The target is a DUF488 domain-containing protein from Methanobrevibacter.

Target sequence: MEIFTMVSSRKSAEEFFNNINQNKIELVLDVRLHNHSQLLGFTKGTDLEYFLDNISSCKYVHDERFCQTEEVLENYRKKIINWEEFEKKYLEFIEKRDMVTLFNKKYGNLHNVLILCSGKSPKTCHGRLLAQKLAKPPKKVIYL

Starting binder: MLKIKKDDSPEEIKKAMKEFIEKNKGKSKRKIIQELALAVLKEAPKNPKAIEVFKEVVEELKKN

Every structure and effect described here comes from a model's prediction of the interface, not from measurement.

Does R30Y/L38M/P45V make the binder less effective? No, it is predicted to be equally effective. Binder position 30 only grazes the target with either side chain, M38 rests on target I55 as leucine did, and loop residue V45 merely brushes target L40. Little is gained or lost, and the starting design remains the parent.

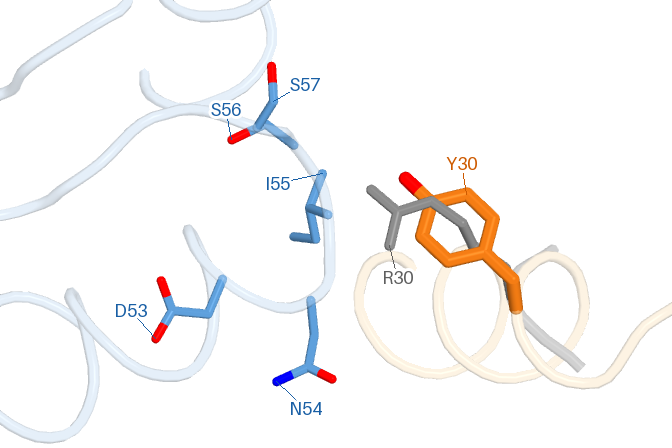
R30Y near target N54, I55 and S57, with the old side chain gray, the new one orange and target residues blue. Dashes in these pictures mark polar contacts in a single prediction; some don't hold up in repeat predictions, and the text doesn't count them.

Does F54Y/K55E/E59Y hurt binding? Yes, predicted binding falls sharply, and the model finds no reliable pose. In the parent's third helix, F54 lies against target Y50 and F51, K55 forms a salt bridge with target D47, and E59 hydrogen bonds to target Y50. Putting glutamate opposite D47 could turn attraction into repulsion, though any of the substitutions may contribute.

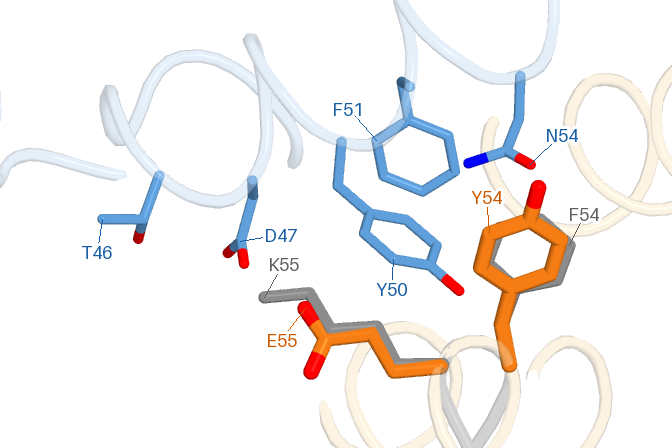
K55E and F54Y, laid onto the parent's pose, with target D47, Y50 and F51.

Does L41Y strengthen binding? No, modelled binding gets weaker, with no dependable pose. Binder L41, in the second helix, sits among target A13, F17, F42 and F51. Tyrosine is probably too bulky or too polar for this hydrophobic pocket.

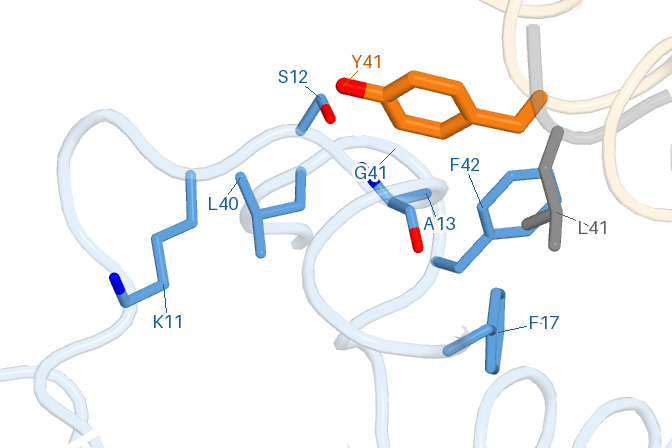
L41Y with target A13, F17 and F42.

Does E52F make the binder bind better? No, predicted binding stays about the same. Binder E52 lies near target D47, another negative charge, while phenylalanine makes no lasting contact. Removing the like charge brings no clear benefit, so the repulsion may be mild.

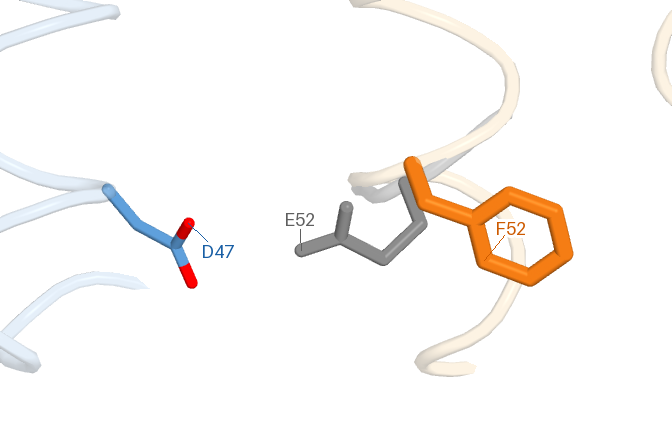
E52F beside target D47.

Which direction does binding move with L41I? Nowhere; the prediction stays flat. Isoleucine reaches the same target residues as leucine: A13, F17, F42 and F51. The pocket seems to accept either aliphatic shape at this size, and the parent keeps leucine.

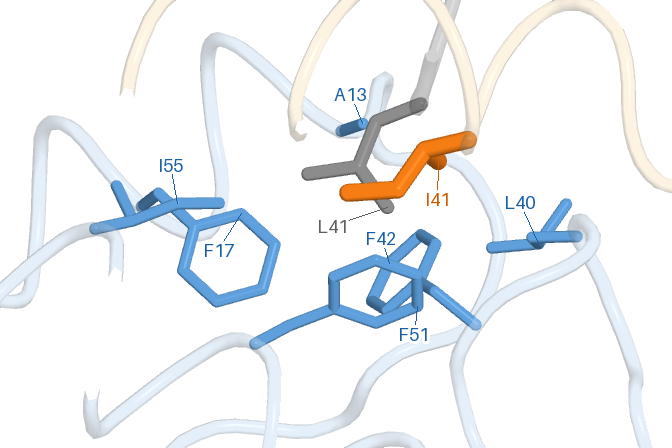
L41I among target A13, F17, F42 and F51.

Does L41M/K42A/K55L render the binder less effective? Yes, it is predicted to be far less effective and has no trustworthy pose. The design changes the pocket residue and removes two salt bridges, from binder K42 to target E14 and from binder K55 to target D47. Losing those charge pairs is a plausible cause, but methionine's part cannot be separated out.

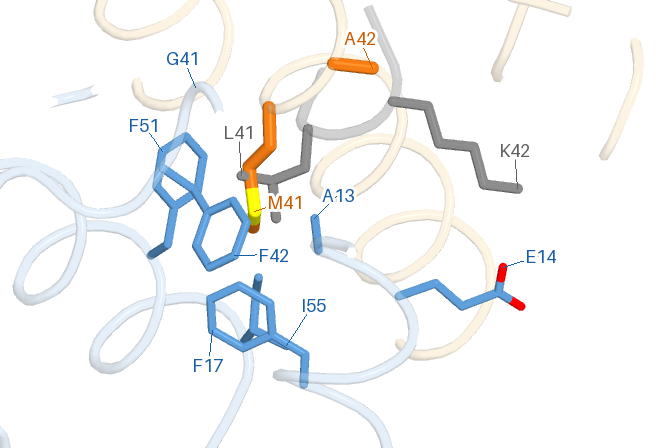
L41M and K42A with target A13, E14, F17 and F42.

Is E59D harmful to binding? No, computed binding is essentially unchanged. The shorter aspartate loses the hydrogen bond that binder E59 makes to target Y50, which suggests that this bond contributes little.

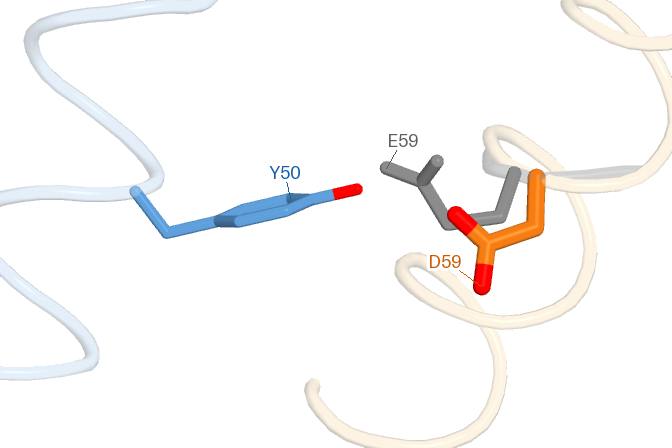
E59D beside target Y50.

Does I51N strengthen the binder's hold? Yes, it strengthens predicted binding. Binder I51, in the third helix, lies against target D47 and F51. Asparagine keeps both contacts and adds hydrogen bonds to D47 and the backbone of target G41, probably because its amide suits these polar neighbours. Elsewhere, binder R30 gains a hydrogen bond to target S57. This design becomes the parent.

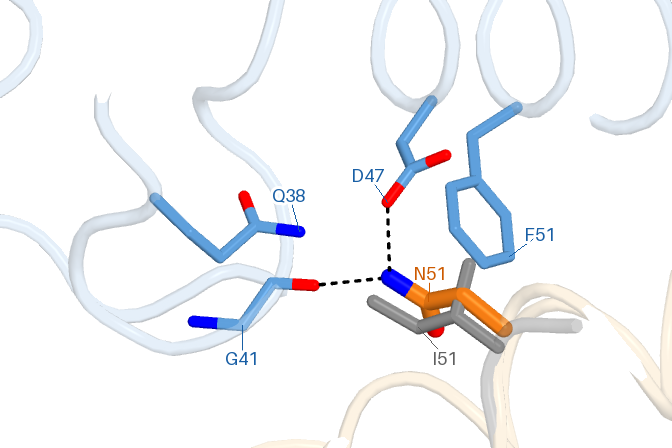
I51N with target G41, D47 and F51.

Does N51D improve binding? No, the binder is expected to bind much worse, and the model cannot place it reliably. Aspartate has nearly asparagine's shape but lacks its hydrogen bond donor, and it would bring a negative charge up against target D47. That charge is the likelier problem, since isoleucine also lacks a donor and is accommodated.

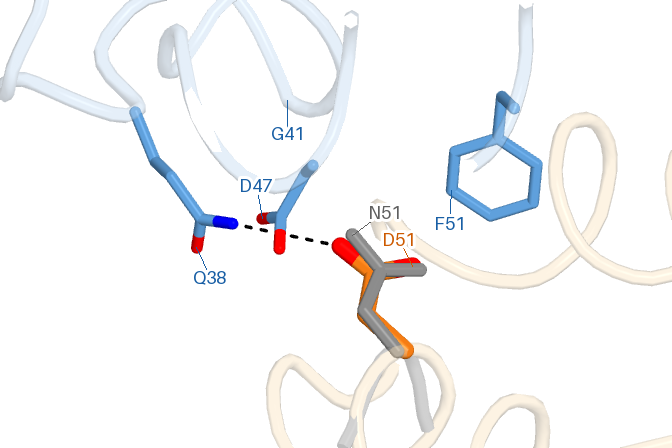
N51D with target G41, D47 and F51.

Which way does binding move with R30Y/Q34S? Downward, in the prediction. Binder Y30 loses arginine's hydrogen bond to target S57. In the parent, Q34 rests on target I55 and hydrogen bonds to its backbone, whereas the short serine only skims target N54 and I55. Both changes loosen this end of the second helix, and either may be responsible.

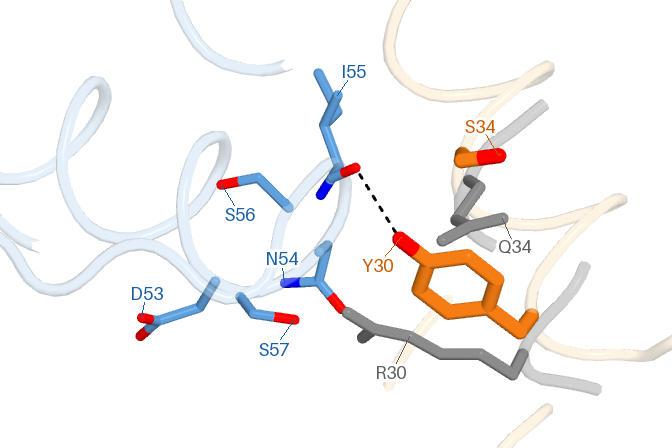
Q34S and R30Y near target N54, I55 and S57.

Does I33V/K55H/K62M leave the binder less effective? Yes, far less effective by prediction, with no credible pose. In the parent, I33 lies against target N54, which K62 just reaches, and K55 contacts target D47 and Y50. Histidine is shorter than lysine and mostly uncharged, so it probably cannot keep the salt bridge to D47. Binder K55 again comes under suspicion, though it is not changed alone.

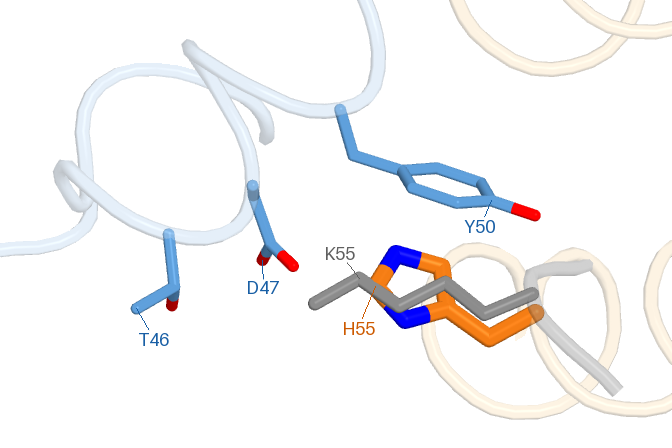
K55H with target T46, D47 and Y50.

Does Q34L/V40I/E52Q hurt binding? Yes, modelled binding suffers badly. Binder L34 still meets target I55 but cannot hydrogen bond to its backbone, I40 loses valine's contact with target F51, and Q52 makes no persistent contact. Binder R30 also lets go of target S57, and binder L38 of target I55. The second helix seems to sit less well, but no single substitution can be blamed.

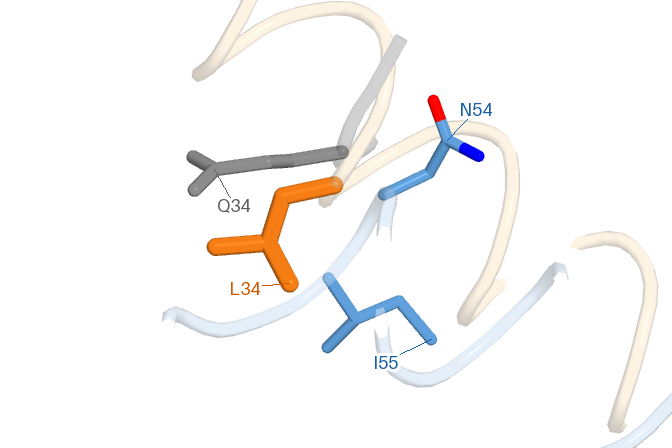
Q34L beside target N54 and I55.

Does K46N strengthen binding? No, predicted binding stays about the same. In the binder's loop, K46 has no stable partner, while asparagine hydrogen bonds to the backbone of target G41. Binder V40 meanwhile loses contact with target F51, which may offset the gain. The substitution is not kept.

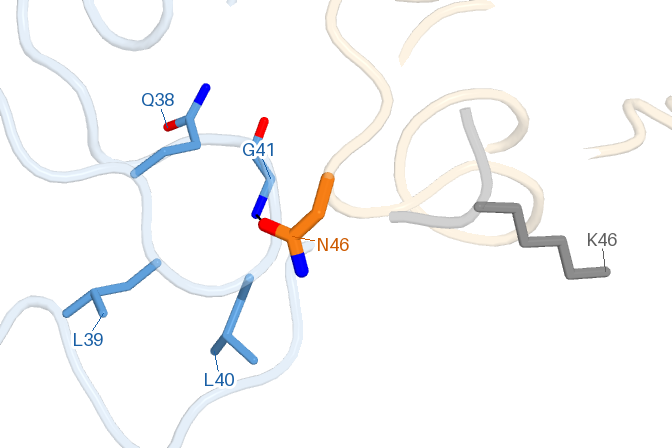
K46N with target L40 and G41, the old binder laid onto the new pose.

Does L38A/F54L make the binder bind better? No, it is predicted to bind worse. Binder A38 hardly reaches target I55, while L54 still meets target Y50 and F51 with a smaller surface than phenylalanine offers. Binder A44 gains a contact with target G41, but binder V40, K55 and E59 each lose one. Thinner hydrophobic packing is a likely explanation.

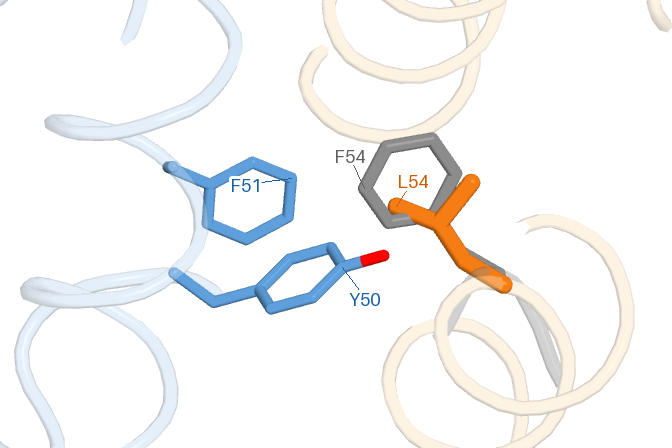
F54L against target Y50 and F51.

Which direction does binding take with Q34K/V58A? Upward, according to the model. Binder K34 stays against target I55, though without glutamine's backbone hydrogen bond. Binder A58 still touches target Y50, and binder E59 now packs against that ring too, perhaps because alanine leaves more room. The contacts explain the gain only partly, and neither substitution is tested alone. This design becomes the parent.

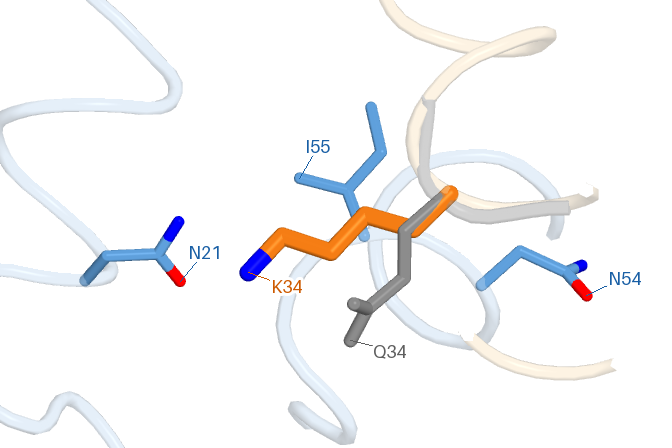
Q34K with target N21, N54 and I55.

Does E43K/K46N/N51I render the binder less effective? No, it is predicted to be more effective. Binder position 43 makes no lasting contact before or after. The restored I51 gives up asparagine's hydrogen bonds but still lies against target D47 and F51, and binder N46 settles on target G41.

Binder A37 loses touch with target I55, but binder L41 and P45 gain packing on target F42, and P45 forms a backbone-to-backbone hydrogen bond with it. A better seated loop may be the reason for the gain. K46N alone made no clear difference in an earlier parent, so the benefit may depend on the combination. All three substitutions are carried forward.

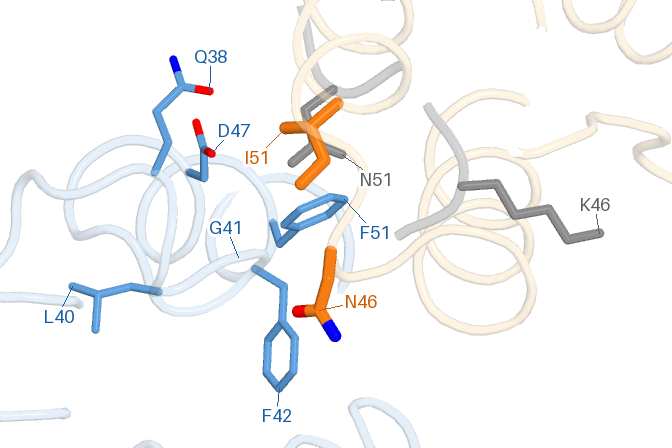
N51I and K46N with target G41, F42, D47 and F51.

Does K23A/I33V/P48S hurt binding? No, expected binding is essentially unchanged. Binder position 23, in the first helix, has no steady partner, V33 meets target N54 as isoleucine does, and position 48 only brushes target Q38 either way. Binder K55 loses some packing on target D47 at no evident cost. The parent stays.

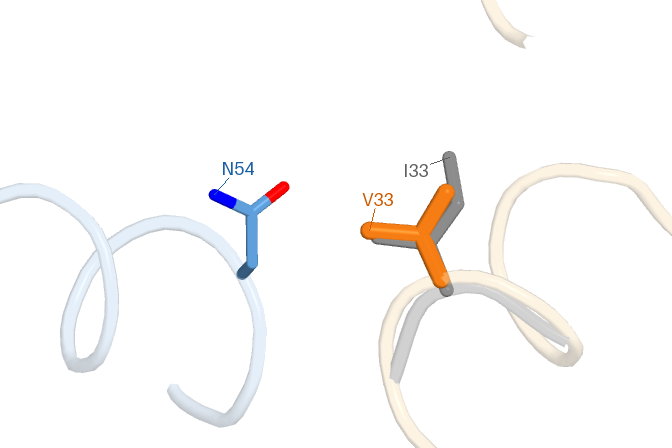
I33V beside target N54.

Does L38V/P45V strengthen binding? No, predicted binding gets much weaker. Binder V38 still contacts target I55, and binder A37 regains it. However, V45 loses proline's packing and backbone hydrogen bond with target F42, and binder N46 leaves target G41. P45V was tolerated in the first design, before these loop contacts existed, so their loss is the likely cause, although L38V may contribute.

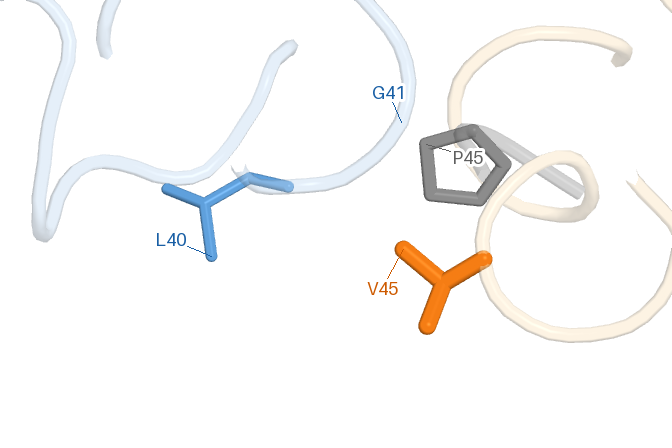
P45V near target L40 and G41, the old binder laid onto the new pose.

Does P45Y make the binder bind better? No, it binds far worse in the prediction. Tyrosine lies against target L40 and G41 and hydrogen bonds to the L40 backbone, and binder A37 again reaches target I55. Yet the contacts of binder position 45 with target F42, and of binder N46 with target G41, are gone. This single substitution suggests that proline's rigid ring holds the loop in a shape that the new contacts cannot make up for.

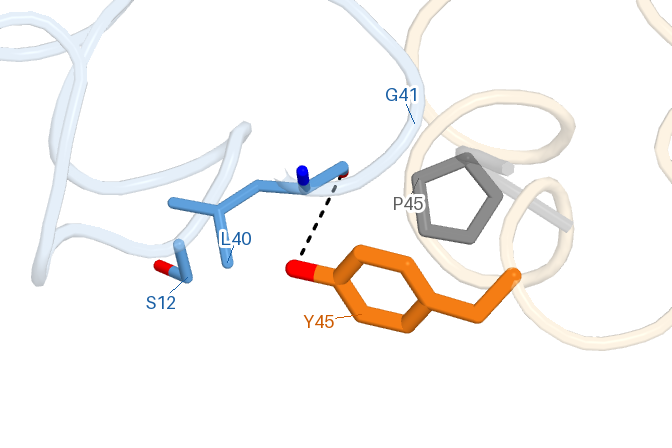
P45Y with target S12, L40 and G41, the old binder laid onto the new pose.

The best design is the one produced by E43K/K46N/N51I. It differs from the start by Q34K/E43K/K46N/V58A, has a confidently modelled interface and is predicted to bind far better.

Final binder: MLKIKKDDSPEEIKKAMKEFIEKNKGKSKRKIIKELALAVLKKAPNNPKAIEVFKEVAEELKKN

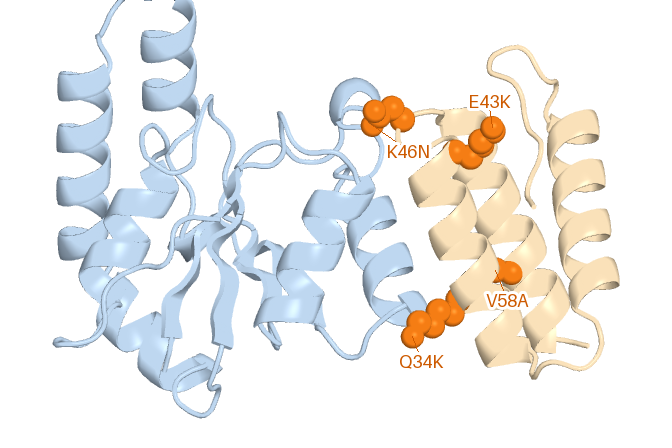
The final complex, with the target pale blue, the binder pale orange and the side chains that differ from the start as orange spheres.

Against this target, the predictions favor a hydrophobic centre: leucine or isoleucine at binder position 41 for the pocket of target A13, F17, F42 and F51, with binder F54 against target Y50 and F51 and binder L38 against target I55. Around it, they favor binder K34 and A58 as a pair, and a loop with P45 on target F42 and N46 on target G41. Facing target D47, they favor lysine at binder position 55, though that evidence comes only from combined substitutions, and a neutral residue at 51, asparagine or isoleucine depending on the rest of the design.

On the binder, they argue against tyrosine at 41, aspartate at 51, shrinking 38 and 54 together, and replacing P45 once the loop meets the target. Binder positions 52 and 59 appear more forgiving, and an added hydrogen bond or a removed like charge does not by itself ensure better predicted binding.